The starting design is a 119-residue nanobody modelled against a DUF3823 domain-containing protein from Mucilaginibacter. It lies across the target's strands and neighbouring loops, touching them with all three CDRs and part of its framework. All structures and binding outcomes here are computed predictions, not laboratory measurements.

Target: MKKISLLAILFMPALFFTGCKKSSTNSPVAPASADSYLPVTAGSSWDYYAQVAGYTDTISIRMTGSTTKINGSDFFTATGVSHFNKAIVENFYEANHLYIERYTIGGDVYATNIDVVLLNDTLAAGHTFTATVTAIGGIDVQPMRIINTTVEKNITKVVGGKSFSGVIHTRVQLQDDSGSGFETNSIYDYFMVKGVGIIEMDSSAPGGAVDETQTIMNYTVK

Starting design: QVKLQESGGGLVQPGGSLRLSCASSVPISRFFLLGWYRQAPGKQRELVAGILKSGNTNYADSVKGRFTISRDDAKNTVFLQMNSLTTEDTAVYYCNAKRMSLGGDYNYWGQGTQVTVSS

This is the structural model for those sequences.
């Protein structure tokens, strides 16, 4: 059974919702892209230049327009490729100002899924919250939680020679407990732009310099 | 649970050599990328060397030609051979293993082993 963070739970009861909008749709209607920090409209696509521990990659991702039901909620599915991963599948939840990514850790029989809040765009700069993360599948992960901080809002950032305004910077500290209490495993910094999506992700060790980056090269938002 | 345990650190004179080992509680073939990081007093943790499942290696400029990373999948162990050590190599050395994930790779860390290079 997967546990959704407290913020995501805001939606759970309604999700059994009735909903069952059964009728009307054989595919979900994507939220308006101009109002979204992570557009999910079918055909939207992004290309990233990636560096990890001195190795380089190029990642291409495209929203399919399909959804995957996770704990009663529709997650929008994207597919993609990179040099290191020829069969990328990502699932994103977006509703009510909340943006959640389903991370799939590994690509083998031990793969584990966790749901991570990337952004709640209603929170003020400086706001920090802790959310429990329930891992599903796999045996290679420990108990986990995140600490999410809205670091800055409405900033300007140059990425790939292009200037982006209205950027929200969030920091996600992913923590795990290997038997002696929670310690930070990784620190992720996300830079997200309304109408565009993620323009940069940086990852670092605790107390360390950035050793993984993904920076936007090209995008098409539908 | 995945655990990484470093060994082989210690005190060594300049010009000396050490070999670090990192034992994994699970097969190291599960990890996309294995590596060694170090953190000297007052400095940020930095990459020293990495090795992919394919055996492809990568090194920080400061250690190229002196350090060699290797892996032994049958023993679930990754190694760092450190030659021609200088006082600037004094640090705590950490083993790292990354499992591939798109939103940012998932990391496992060892507890660290101290390397001290002094006269």
């Amino acid at each position: 059974m997967k546990k959704i963070s407290l913020l995501a739970i805001l939606f759970m009861p309604a999700l059994f919702f009735t909903g069952c909008k059964k009728s009307s749709t054989n595919s979900p209607v994507a939220p308006a892209s101009a109002d979204s920090y992570l557009p999910v409209t079918a055909g939207s696509s992004w290309d990233y230049y990636a560096q990890v521990a001195g190795y380089t990659d190029t990642i291409s991702i495209r929203m399919t327009g399909s959804t995957t039901k996770i704990n009663g909620s529709d997650f929008f599915t994207a597919t993609g490729v990179s040099h290191f991963n020829k069969a990328i599948v990502e699932n994103f939840y977006e509703a009510n100002h909340l943006y959640i990514e389903r991370y799939t850790i590994g690509g083998d029989v031990y793969a584990t899924n966790i749901d991570v809040v990337l952004l709640n765009d209603t929170l003020a700069a400086g706001h920090t919250f802790t959310a429990t993360v329930t891992a599903i599948g796999g045996i290679d992960v420990q108990p986990m939680r995140i600490i999410n901080t809205t670091v800055e809002k409405n900033i300007t950032k140059v990425v790939g020679g292009k200037s982006f305004s209205g950027v929200i910077h969030t920091r996600v500290q992913l923590q795990d407990d290997s038997g002696s209490g929670f310690e930070t495993n990784s620190i992720y910094d996300y830079f997200m732009v309304k109408g565009v999506g993620i323009i940069e992700m940086d990852s670092s060790a605790p107390g360390g310099a950035v050793d993984e980056t993904q920076t936007i090269m090209n995008y098409t938002v539908k | 649970q995945v655990k990484l345990q470093e060994s082989g650190g210690g005190l060594v004179q300049p010009g000396g050599s050490l070999r670090l080992s990192c034992a994994s509680s699970v097969p190291i073939s599960r990890f996309f990328l294995l590596g060694w990081y170090r953190q000297a007093p007052g400095k940020q943790r930095e990459l020293v060397a990495g090795i992919l499942k394919s055996g492809n290696t990568n090194y920080a400029d400061s250690v190229k030609g002196r350090f060699t990373i290797s892996r032994d999948d049958a023993k679930n162990t990754v190694f760092l051979q450190m030659n021609s050590l200088t006082t600037e190599d004094t640090a705590v050395y950490y083993c790292n293993a990354k499992r591939m994930s798109l939103g940012g790779d998932y990391n496992y860390w060892g507890q660290g082993t101290q390397v001290t290079v002094s006269s």

Numbering is sequential along each chain, not an antibody scheme. In the binder's CDR3, Leu102 nestles against the target's Ile59, Ile61 and Ile88, while Tyr106 covers the target's Ile105, Met144 and Leu174. The binder's Leu33, Leu52, Asn56 and Asn58 gather around target Tyr55. Every edit is to the binder, and each mutant is compared with the working design, the best so far.

## Mutant 1: positions 103 and 106

Changing Gly103 to Leu and Tyr106 to Phe sharply lowers predicted affinity. The binder shifts. Position 103 trades backbone hydrogen bonds with target Tyr103 and Tyr190 for packing against target Ile59, Ile61 and Glu90, while Phe106 leaves its hydrophobic patch for target Val52. Neither edit can be blamed alone.

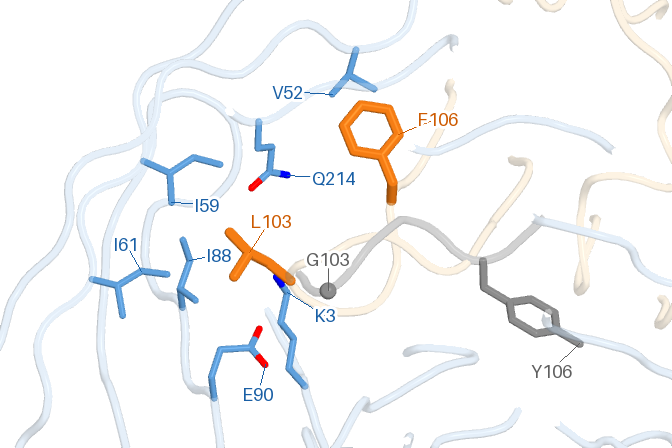
Gly103 to Leu and Tyr106 to Phe, with old side chains gray, new ones orange, and target residues including Val52, Ile59 and Ile61 blue. Only one of the repeated predictions is pictured each time, with dashes for its possible hydrogen bonds; the description keeps to bonds found in a majority of the models.

## Mutant 2: position 33

With Leu33 to Ala, modelled binding suffers badly. Leucine rests against target Tyr55; alanine finds no lasting partner, and the binder repositions. A methyl group is probably too short to support that ring.

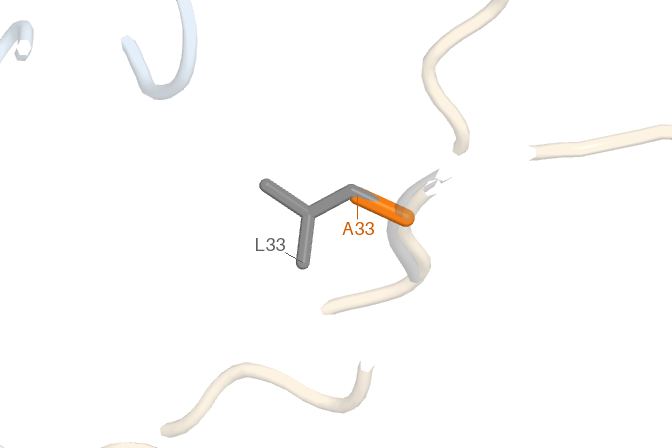
Leu33 to Ala, with the old binder overlaid on the new pose and no target residue near enough to draw.

## Mutant 3: positions 30 and 52

The mutant with Arg30 to Lys and Leu52 to Met is predicted to bind less well. In a changed pose, position 30 moves its salt bridge from target Asp140 to Asp211. Position 52 leaves the target's Tyr55 and Phe84 for the area around Met144. Even conservative swaps can rearrange an interface.

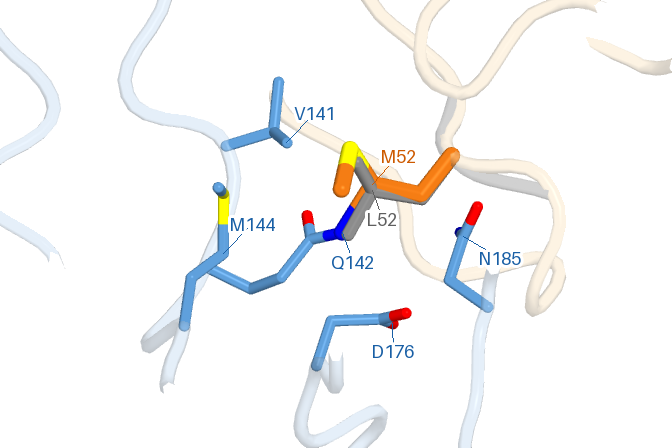
Leu52 to Met near target Val141, Gln142, Met144 and Asp176, with the old binder overlaid on the new pose.

## Mutant 4: positions 56 and 99

For Asn56 to Gly with Arg99 to Tyr, computed affinity falls far below the working design's. The binder moves, and position 56 loses its backbone hydrogen bond to target Tyr55. Arginine's salt bridges with target Asp108 and Asp140 vanish, leaving a tyrosine that only grazes target Glu212. Either edit could be responsible.

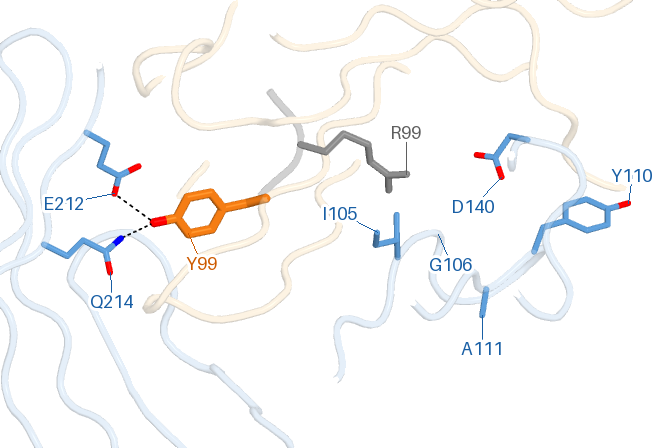
Arg99 to Tyr, shown with target Ile105, Tyr110, Asp140 and Glu212.

## Mutant 5: positions 32 and 102

After Phe32 to Ala and Leu102 to Ser, expected affinity is about the same. Position 32 lets go of target Val52 and Phe84, position 102 leaves the target's isoleucines, and salt bridges to target Asp140 disappear. Serine's new hydrogen bonds to the backbone of target Arg102 and Thr104 may compensate. The starting sequence remains the working design.

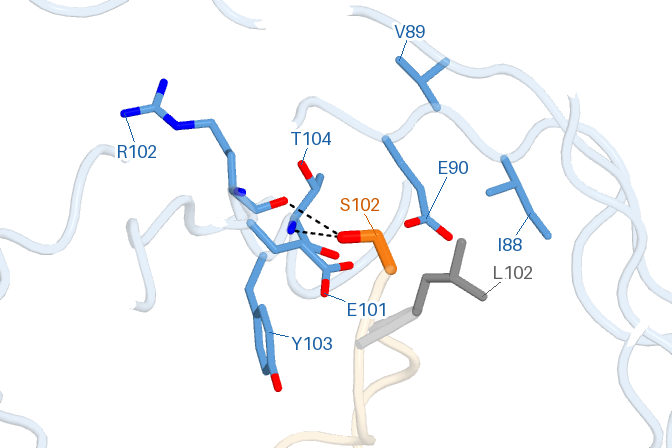
Leu102 to Ser, shown with target Glu90, Arg102 and Thr104.

## Mutant 6: positions 56 and 106

Per the model, Asn56 to Lys with Tyr106 to Ser greatly weakens binding. The binder settles differently, with Lys56 pairing with target Glu183 instead of holding Tyr55. Ser106 merely brushes target Ile105, and is plausibly too small and polar for the patch tyrosine covered.

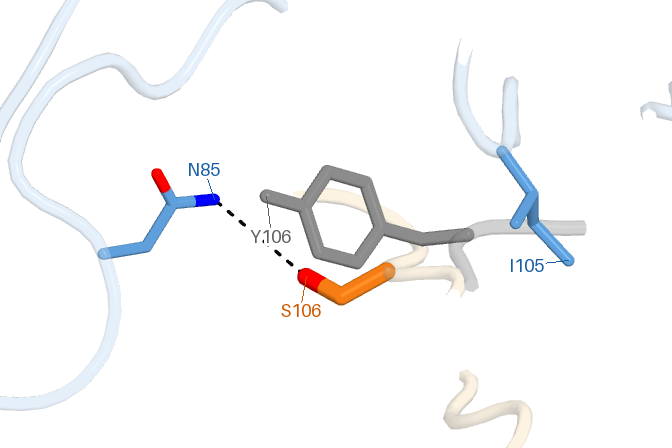
Tyr106 to Ser near target Asn85 and Ile105, with the old binder overlaid on the new pose.

## Mutant 7: positions 104 and 106

With Gly104 to Asn and Tyr106 to His, predicted binding suffers heavily. The pose changes, leaving Asn104 skimming target Ile59 and His106 skimming target Glu212. Glycine's spot near target Tyr103, Tyr188 and Met201 may lack room for a side chain, or histidine may be too polar to replace tyrosine.

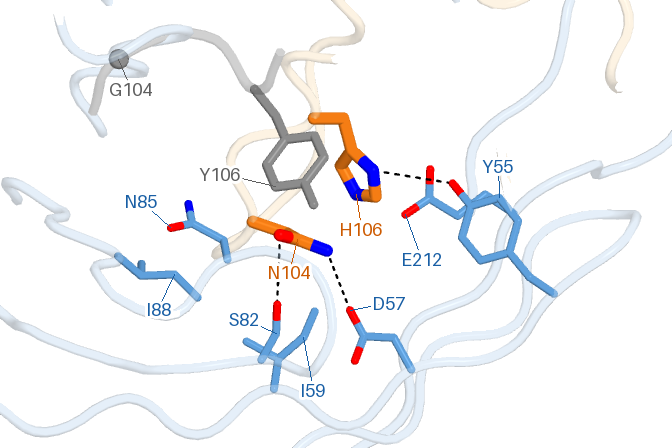
Gly104 to Asn and Tyr106 to His near target Ile59 and Glu212, with the old binder overlaid on the new pose.

## Mutant 8: positions 100 and 106

The mutant with Met100 to Phe and Tyr106 to Phe shows improved modelled binding. Position 100 swaps target Phe84 for Ile88 while staying against Asn85. Phe106 gives up a hydrogen bond to target Asp176 but still covers target Ile105, Met144 and Leu174, suggesting the ring matters more than the hydroxyl. Both edits enter the working design and share the credit.

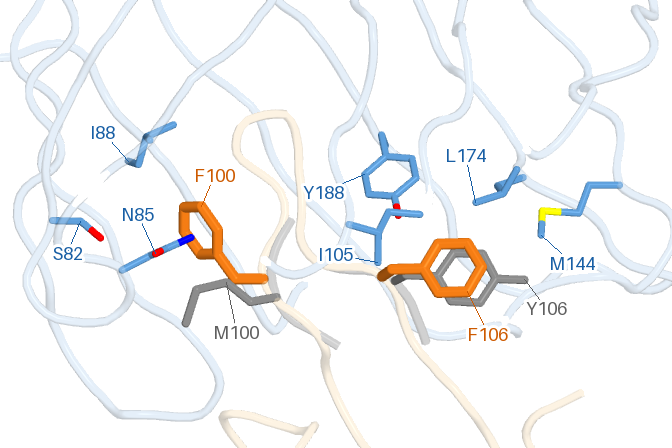
Met100 to Phe and Tyr106 to Phe, shown with target Asn85, Ile88, Ile105, Met144 and Leu174.

## Mutant 9: positions 32 and 105

For Phe32 to Tyr with Asp105 to Gln, predicted affinity drops far below the working design's. Tyr32 still meets target Phe84. Gln105 keeps the backbone hydrogen bonds to target Tyr188 and Glu212 and removes a negative charge beside that glutamate. The contacts do not explain the loss.

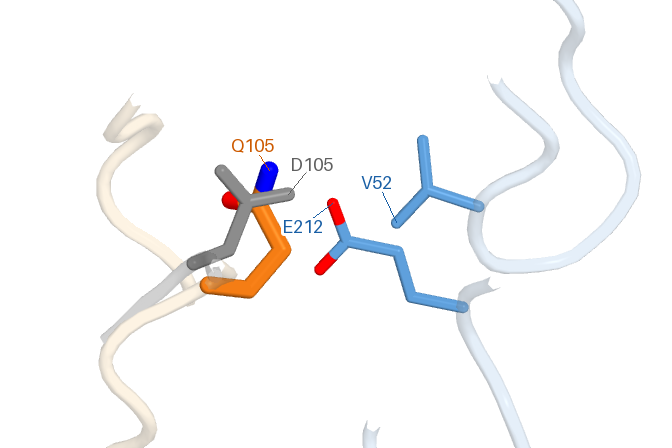
Asp105 to Gln, shown with target Val52 and Glu212.

## Mutant 10: positions 99 and 101

After Arg99 to His and Ser101 to Gly, computed affinity is much lower. Both positions leave target Ile105 as the binder shifts, and position 99 loses its salt bridge to target Asp140. Only glancing contacts replace these. Glycine might loosen the loop in this setting, but the edits are not separated.

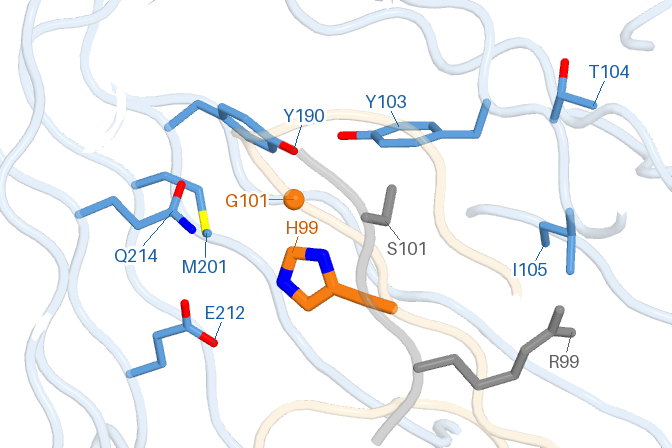
Arg99 to His and Ser101 to Gly, shown with target Tyr103, Ile105, Glu212 and Gln214.

## Mutant 11: positions 33 and 52

Changing Leu33 to Phe and Leu52 to Pro is predicted to cut affinity steeply. Both positions lose target Tyr55 in a new pose: Phe33 has no stable partner, and Pro52 just reaches target Asp140 and Gln142. Extra bulk or proline's constrained backbone could spoil the fit.

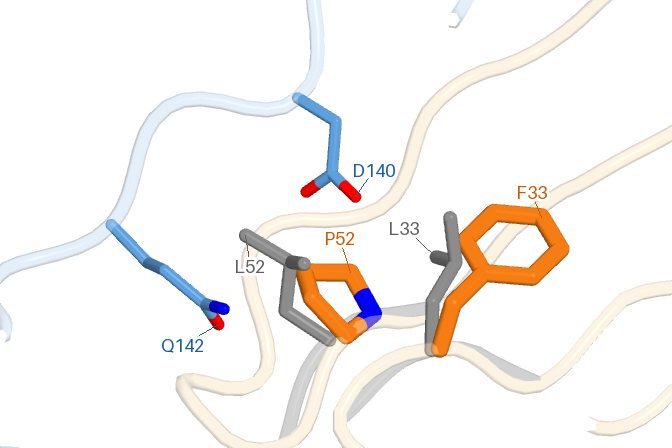
Leu33 to Phe and Leu52 to Pro with target Asp140 and Gln142, the old binder overlaid on the new pose.

## Mutant 12: positions 99 and 101

With Arg99 to His and Ser101 to Arg, modelled binding improves. His99 stays against target Ile105, while binder Arg30 takes over the salt bridge to target Asp140. Position 101 leaves target Ile105 to form a salt bridge with target Glu101, lie against Tyr103 and hydrogen-bond to Tyr190. Mutant 10 differs only at position 101, so arginine clearly outperforms glycine here, probably through reach and charge. Both edits are kept.

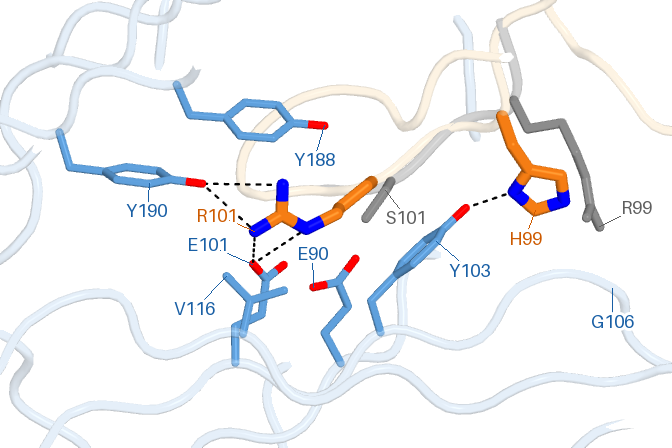
Arg99 to His and Ser101 to Arg, shown with target Glu101, Tyr103 and Tyr190.

## Mutant 13: positions 101 and 103

The mutant with Arg101 to Gly and Gly103 to Ile is essentially unchanged in predicted binding. Arginine's salt bridge and position 103's backbone hydrogen bonds go, but Ile103 packs against target Phe92, Glu101, Leu118 and Ile198. Hydrophobic contact may offset the polar losses. Neither edit is kept.

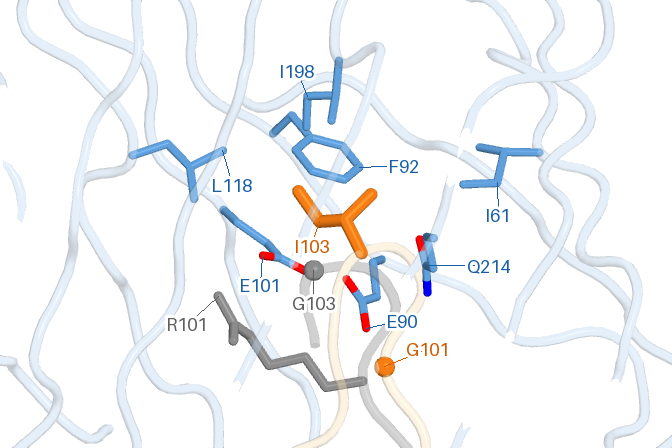
Arg101 to Gly and Gly103 to Ile, shown with target Phe92, Glu101, Leu118 and Ile198.

## Mutant 14: positions 30 and 52

For Arg30 to Phe with Leu52 to Phe, expected affinity is far below the working design's. In an altered pose, position 30 exchanges its salt bridge with target Asp140 for packing around Val52 and Phe84. Position 52 moves from target Tyr55 toward Gln142 and Met144. Lost charge or added bulk could be the cause.

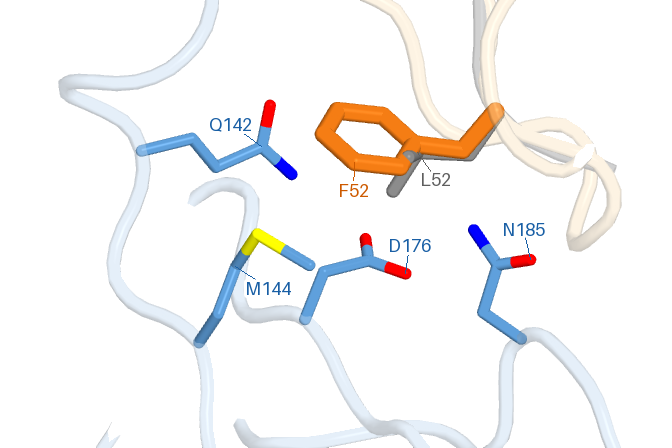
Leu52 to Phe near target Gln142, Met144, Asp176 and Asn185, with the old binder overlaid on the new pose.

## Mutant 15: position 105

After Asp105 to Ser, predicted affinity is higher. Serine retains the backbone hydrogen bonds to target Tyr188 and Glu212, and replaces charge repulsion with a side-chain hydrogen bond to that glutamate. Glutamine in mutant 9 also removed the charge, though alongside another edit, so serine's small size and hydroxyl may matter too. The edit is kept.

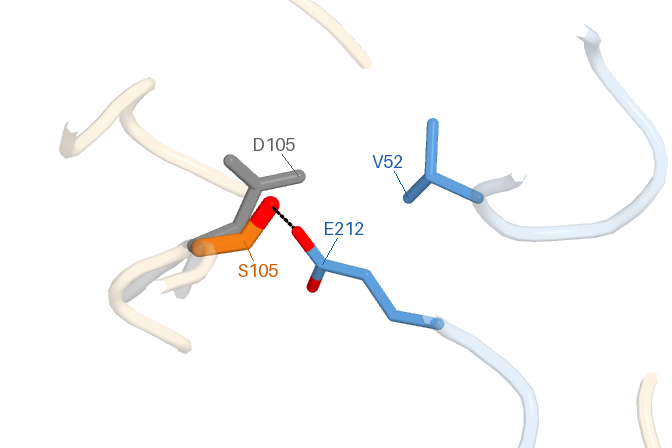
Asp105 to Ser, shown with target Val52 and Glu212.

## What this target wants

Mutant 15 is the best design overall, with far better predicted binding than the start. It carries Arg99 to His, Met100 to Phe, Ser101 to Arg, Asp105 to Ser and Tyr106 to Phe, all in CDR3.

Final design: QVKLQESGGGLVQPGGSLRLSCASSVPISRFFLLGWYRQAPGKQRELVAGILKSGNTNYADSVKGRFTISRDDAKNTVFLQMNSLTTEDTAVYYCNAKHFRLGGSFNYWGQGTQVTVSS

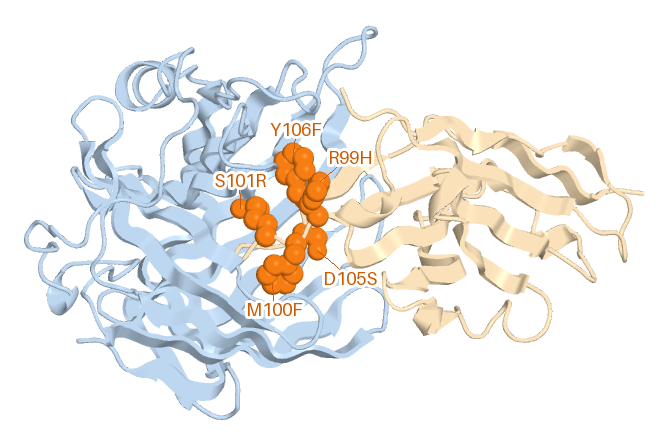
The final complex, with the target pale blue, the binder pale orange, and side chains changed from the start as orange spheres.

The predictions favor a CDR3 matched to a partly hydrophobic, partly acidic surface. That means aromatic rings at binder positions 100 and 106, facing target Ile88 and the Met144 and Leu174 patch respectively. It also means a long positive side chain at 101 for target Glu101, and a small hydrogen-bond donor at 105 for target Glu212. Histidine serves at 99 alongside Arg101, and binder positions 102 and 103 tolerate some paired changes that bring replacement contacts.

Outside CDR3, the predictions favor keeping the binder's Leu33, Leu52 and Asn56 around target Tyr55, although only Leu33 is tested alone. They argue against disturbing that cluster, placing an acid beside target Glu212 or, less certainly, putting a small or polar residue at binder position 106. Every mutant that moves the binder into a different pose is predicted to bind more weakly.